# Nanobody mutations against a Bacteroidales acetyltransferase

Target, an acetyltransferase from Bacteroidales: MSYRYLALNNRYKKTKNQIGTNTTIVNSEIGLSVFISSGCSIVNTVIQNHSYLNRGTTINYASIGAYCSIGSDVLIGVRKHPTDMISTHPAFYANNKAFETYADRMYCDELPNIEIGNDVWIGSKSTVLGNIRIGDGAVVAYGSVVTKDVPPYAIVGGVPARIIKYRFDKEIIDRLLEIKWWELSDDFFKKYFRLMHDPYEFIHFYLENQVLIEQFRQKADE

Starting nanobody, numbered sequentially along the chain: QVQLVESGGGLVQAGDSLRLSCAASGRTSSIYGMAWFRQAPGKEREFVAAINWIFGTTYYADSVRGRFTISKDNAKNTVNLRMNSLKSEDTAIYYCAARGLPLARGTLSASKFDYWGQGTQVTVSS

Predicted structure:
């Protein structure tokens, strides 16, 4: 039913999750070390480890990767209406509404489906429309409306959002996507978090210490 | 409700290839991801591969990476598992599963899947 209770008392000790007041979590799964501030609404959503959401944020039908920073008053997962039918009103194409409709079944897919990668920063007051992928390491500037997929490590902004630049040169981006540092355990970062300050230093360390680093990698099915 | 029906199992020799298929019917609009699990005699059901139903993002257990390929055909509401270079340790009942929440790396355990097929036997002789 709701994952709201995952952050209570004894569950905090096991999960390290924190859930703010007046936050509603429905049919959703919350990972470990997740912070969700007050006044949020999380529905049909999965949030992975170490991600945080600030005050007043609404998320629908999304997967949120690890280590994401999501600002205040962000709206992720806006339902779409078909614009190529005579009417945009669900009376004619949907049978899943709280109000009566003419439709005997669904005639279009209106549900948003959003895939937000790992290490994504979404600035406050941004909106992400349905059926959008935001790649690992991407940045959505404050107050943006994302209407198209965002490539990994791209910085986008505006209404509608456009690519402003990339965080790194292509070679560094390709290497970080190969390494997938967000899959490394907490124990790795307890020892080596300072490597995260400089991509050249981190990549050099990875190339020289692959056997060691792979000992810290968490498996996909665990 | 969603119903899943597996097909394509059988007896093959080590090194052979096999293709499993899973057909989904019913309220398929509620499916966010589909997966294959397997269970060998005396073992727990283990994750094999998964695919995001909309975007096609794939996930693989380490034991099958590089040998198995999961794919989808949205027009037919099917998910396929192509199994190459089969080994005797791949012998198991293979189950199709579907999940009513978005897939993510931490959601690939059997307890996270809502709908299950009846399974199809794959036997790899040495």
């Amino acid at each position: 039913m709701s994952y709201r209770y995952l952050a209570l008392n004894n569950r905090y000790k096991k999960t390290k999750n924190q859930i703010g007041t007046n936050t509603t979590i429905v049919n959703s799964e919350i990972g470990l070390s997740v912070f969700i501030s007050s006044g949020c609404s999380i529905v049909n959503t999965v949030i992975q480890n170490h991600s945080y959401l600030n005050r007043g944020t609404t998320i629908n039908y999304a997967s949120i990767g690890a280590y994401c920073s999501i600002g205040s008053d962000v709206l992720i997962g806006v339902r779409k209406h078909p614009t190529d039918m005579i009417s945009t009103h669900p009376a004619f194409y949907a049978n899943n509404k709280a109000f009566e409709t003419y439709a005997d079944r669904m005639y279009c897919d209106e549900l948003p489906n959003i895939e937000i990668g790992n290490d994504v920063w979404i600035g406050s007051k941004s909106t992400v429309l349905g059926n959008i992928r935001i790649g690992d390491g991407a940045v959505v500037a404050y107050g943006s409306v994302v209407t198209k997929d965002v490539p990994p490590y791209a910085i986008v902004g505006g209404v509608p959002a456009r690519i402003i630049k990339y965080r790194f040169d292509k070679e560094i981006i390709d290497r970080l996507l190969e390494i997938k540092w967000w899959e490394l355990s907490d124990d790795f970062f307890k020892k080596y978090f300072r490597l995260m300050h400089d991509p050249y230093e981190f990549i050099h360390f990875y190339l020289e210490n692959q056997v060691l680093i792979e000992q810290f990698r968490q498996k996909a099915d665990e | 409700q969603v119903q899943l029906v597996e097909s394509g199992g059988g007896l093959v020799q080590a090194g052979d290839s096999l293709r499993l298929s899973c057909a989904a019917s019913g309220r398929t609009s509620s499916i966010y991801g589909m997966a294959w699990f397997r269970q060998a005699p005396g073992k727990e059901r283990e994750f094999v591969a998964a695919i995001n139903w909309i975007f096609g993002t794939t996930y693989y257990a380490d034991s099958v990476r590089g040998r198995f390929t999961i794919s989808k055909d949205n027009a037919k509401n099917t998910v396929n598992l192509r199994m190459n270079s089969l080994k005797s340790e791949d012998t198991a009942i293979y189950y199709c599963a579907a999940r009513g929440l978005p897939l993510a790396r931490g959601t690939l355990s059997a307890s996270k899947f809502d709908y299950w097929g009846q399974g199809t036997q794959v036997t790899v002789s040495s």

All structures and binding outcomes here were predicted by computation, and none was measured in an assay.

## Trial 1: L101R and L108F

These CDR3 mutations were expected to hurt binding. Binder L101 had rested against target N27, E29 and N44; arginine formed a salt bridge with E29 but left N44. Binder F108 only grazed target A220, where leucine had fitted closely. The lost packing may have outweighed the new charge pair, and the starting design remained the current lead.

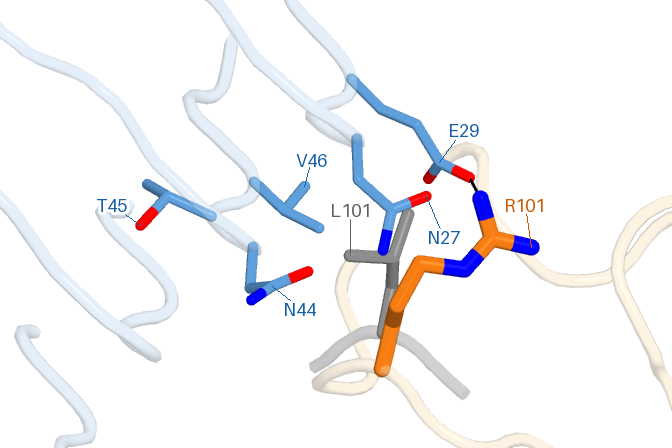
L101R near target N27, E29 and N44, with the old side chain gray, the new one orange and target residues blue. The close-ups each come from a single predicted structure, whose polar contacts are dashed; only those that persist from model to model count as bonds in the text.

## Trial 2: T57W, R99N and G106N

This set was expected to hurt badly, and the variant could not be docked reliably. Binder T57 had hydrogen-bonded to target E115 and R133, while binder R99 had paired with target E29. Tryptophan lacks the small hydroxyl and asparagine the charge, so both anchors were plausibly disrupted.

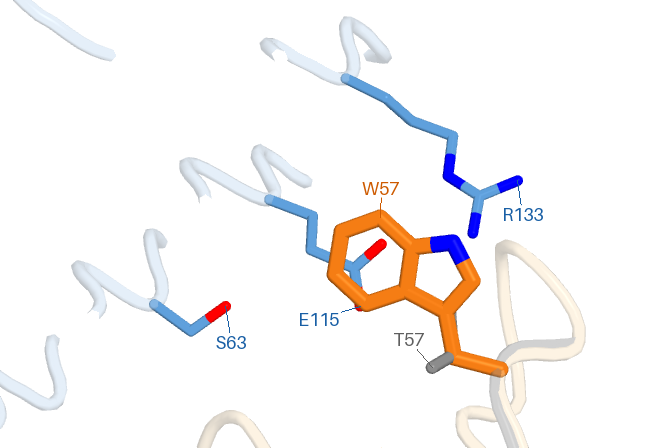
T57W near target E115 and R133, overlaid on the earlier design's pose.

## Trial 3: L101N, A104H and L108W

The three mutations were expected to hurt severely. No dependable binding arrangement emerged. Small or aliphatic binder side chains at 101, 104 and 108 had met target N44, Q48 and A220, respectively, and the polar or bulky replacements may have fitted poorly.

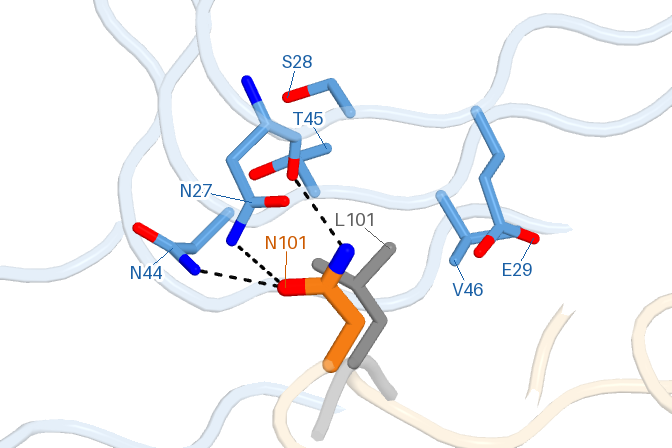
L101N beside target N27, E29 and N44.

## Trial 4: T57I, R99M and P102T

Here the mutations were expected to hurt greatly, leaving the binder's placement uncertain. They removed the hydroxyl serving target E115 and R133, the charge facing target E29, and the rigid proline lying against target V46, A62 and S63. Any of these losses could have mattered.

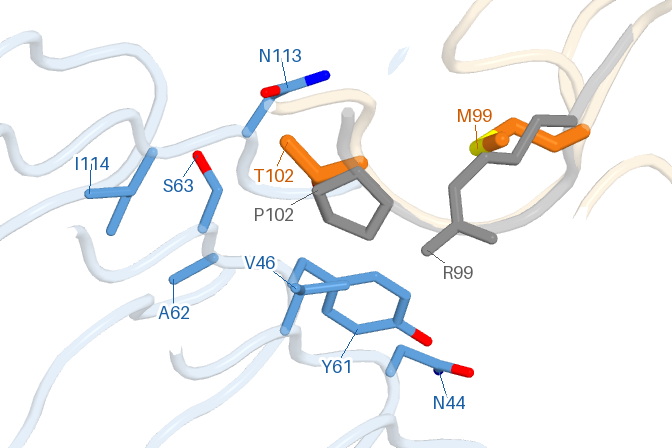
P102T and R99M near target N44, V46, A62 and S63, overlaid on the earlier design's pose.

## Trial 5: S29T and L101F

This pair was expected to hurt substantially and gave no trustworthy complex. Binder S29, in CDR1, had made no lasting contact. That made the aromatic ring at binder 101 the likelier problem, perhaps crowding target N27, E29 and N44, though it was not tested alone.

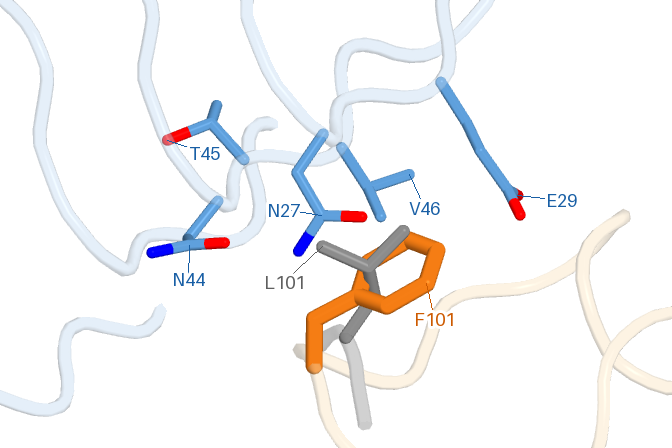
L101F beside target N27, E29 and N44.

## Trial 6: F55D and R99F

Together these were expected to hurt heavily, with no convincing binding mode. In CDR2, binder F55 had covered target N113, I114, E115, N131, I132 and R133. Aspartate offered far less surface and a charge that could repel E115. R99F also removed the partner for target E29.

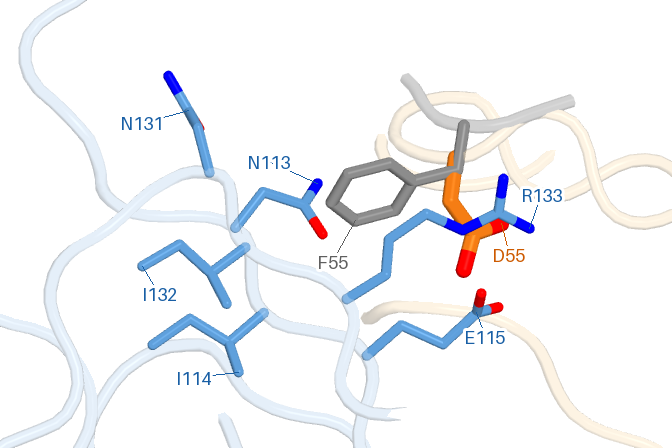
F55D near target I114, E115, I132 and R133, overlaid on the earlier design's pose.

## Trial 7: R99K, A104Y and G106L

The combination was expected to hurt. Binder K99 kept the salt bridge to target E29, binder Y104 reached target G65 and N118, and binder L106 met target E183 and A220. Elsewhere, the binder lost its Y32 contact with N113, F47 contact with D221 and T57 hydrogen bond to E115. The larger side chains may have shifted the nanobody.

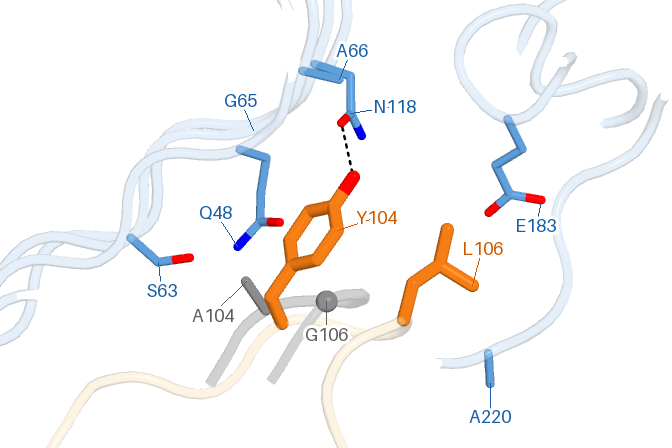
A104Y and G106L near target Q48, N118, E183 and A220.

## Trial 8: N52S and I54K

These CDR2 mutations were expected to help greatly. Binder N52 had only brushed target N113 and E115, whereas the shorter serine hydrogen-bonded to E115. Binder K54 kept isoleucine's contact with target N113 and extended to N131. A well-placed hydroxyl and a longer reach probably suited this polar surface, although their contributions were not separated. This variant became the current lead.

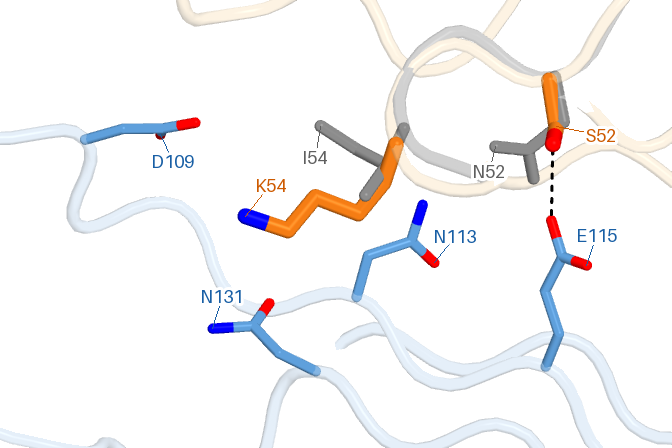
I54K and N52S near target N113, E115 and N131.

## Trial 9: L103Y, L108F and K112Q

Against the current lead, this set was expected to hurt markedly. Binder Y103 preserved a backbone hydrogen bond to target S63, but binder F108 lost target A220, and neutral binder Q112 gave up the salt bridge to target E29. Binder K54 and F55 also slipped from target N131 and I114, suggesting a disturbance beyond CDR3.

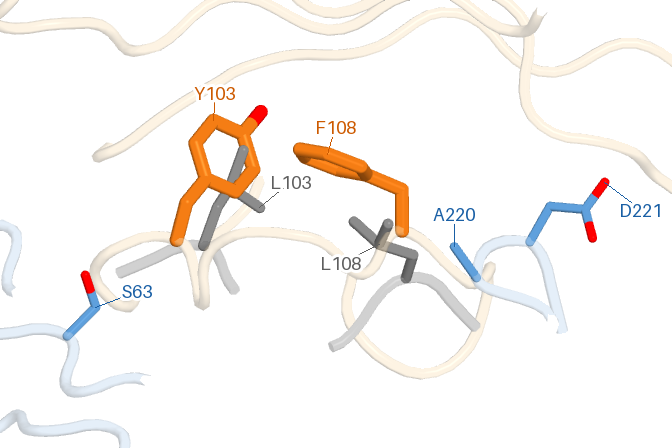
L108F and L103Y near target S63, A220 and D221.

## Trial 10: S29F, G33A and L101I

These mutations were expected to help. Where serine had made no lasting contact, binder F29 lay against target M106, C108 and D109, plausibly burying new hydrophobic surface. Binder I101 traded target N27 for nonpolar V46 while keeping E29 and N44. Binder A33, like the glycine before it, stayed off the target.

Binder Y32 also gained a hydrogen bond to the backbone of target P112, while binder K112 lost its salt bridge. All three mutations joined the current lead, with individual credit unresolved.

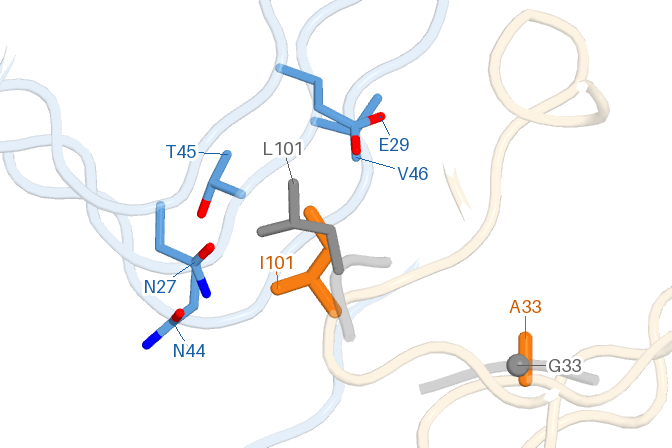
L101I and G33A, with target E29, N44 and V46.

## Trial 11: F55Y and R99I

The pair was expected to hurt considerably. Binder Y55 retained target E115 and R133 but lost N113, I114, N131 and I132, perhaps because its added hydroxyl displaced the ring. Binder I99 no longer engaged target E29. A restored salt bridge from binder K112 to E29 apparently could not compensate.

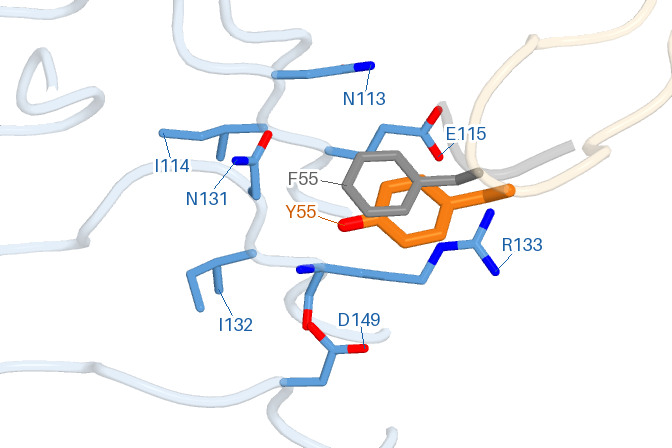
F55Y among target I114, E115, I132 and R133.

## Trial 12: S52H and P102W

Both substitutions together were expected to hurt sharply, and the complex could not be modelled with confidence. Binder S52 had bonded to target E115, and binder P102 had nestled against target Y61, A62 and S63. The larger rings may have been too bulky for these sites.

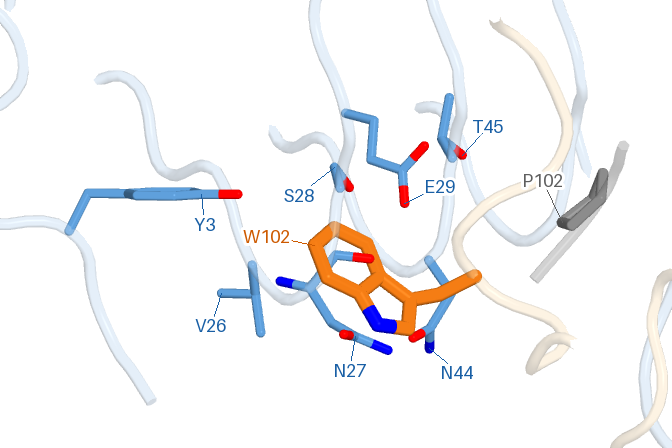
P102W with target N27, E29 and N44, overlaid on the earlier design's pose.

## Trial 13: T57A and R99G

Trimming these side chains was expected to hurt a great deal. Binder A57 lost the hydrogen bond to target E115, and binder G99 lost the salt bridge to target E29. Binder K54 paired with target D109 but left N131. The result suggested that at least one of the deleted polar groups was important.

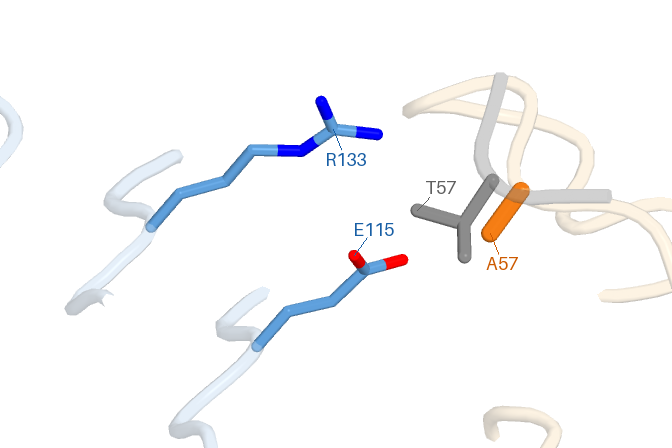
T57A beside target E115 and R133.

## Trial 14: P102G and A104Y

This pair was expected to hurt. Binder G102 gave up proline's close fit against target Y61, A62 and S63, while binder Y104 met only target V46 and Q48, as alanine had. Binder G106 lost its backbone hydrogen bond to Q48, and binder T107 left V46, consistent with a loosened CDR3.

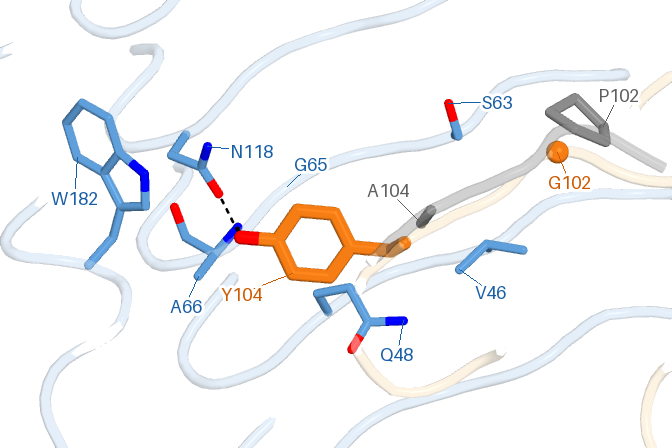
A104Y and P102G near target V46, Q48 and S63.

## Trial 15: S52T, P102Y and L108F

These mutations were expected to hurt strongly. Binder T52 kept the bond to target E115, binder F108 stayed against target A220, and binder Y102 extended to target N113, I114 and E115. However, binder F29 lost C108, I101 lost V46, and G106 lost its bond to Q48. This mixed exchange did not readily explain so large a setback.

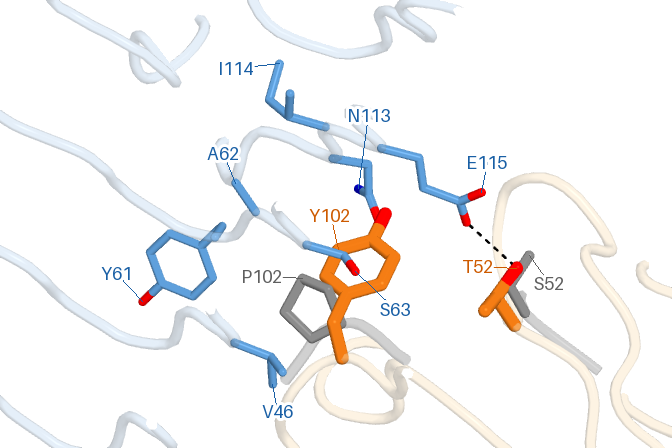
P102Y and S52T near target Y61, S63, N113 and E115.

## What the predictions favor against this target

The best design came from trial 10 and carried S29F, G33A, N52S, I54K and L101I. Its interface was modelled confidently, and it was expected to bind much better than the start.

Final sequence: QVQLVESGGGLVQAGDSLRLSCAASGRTFSIYAMAWFRQAPGKEREFVAAISWKFGTTYYADSVRGRFTISKDNAKNTVNLRMNSLKSEDTAIYYCAARGIPLARGTLSASKFDYWGQGTQVTVSS

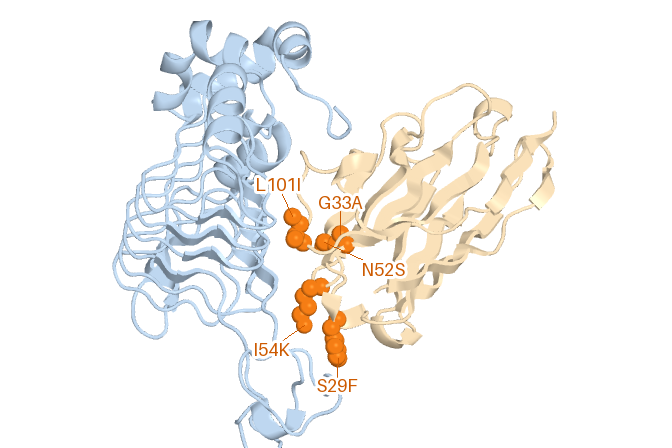
The final complex, with the target pale blue, the binder pale orange and side chains differing from the start as orange spheres.

In CDR1 and CDR2, the predictions favored phenylalanine at binder 29 against the target loop around M106, and at binder 55 across the strands bearing I114 and I132. Small hydroxyl side chains at binder 52 and 57 served target E115, while lysine at binder 54 reached target N113 and N131.

In CDR3, they favored a positive charge at binder 99 facing target E29, an aliphatic residue at 101 near target V46, and proline at 102 against target Y61, A62 and S63. Compact A104 and G106 suited target Q48, and L108 suited target A220. Binder R105 paired with target E183, but was never varied.

The changes to avoid were those that removed the charge at binder 99 or the hydroxyl at 57, replaced F55 or P102, or added aromatic bulk at 101, 104 or 108. Each appeared only in designs predicted to bind worse, though always alongside other mutations. Added contacts often failed to help when established ones were lost.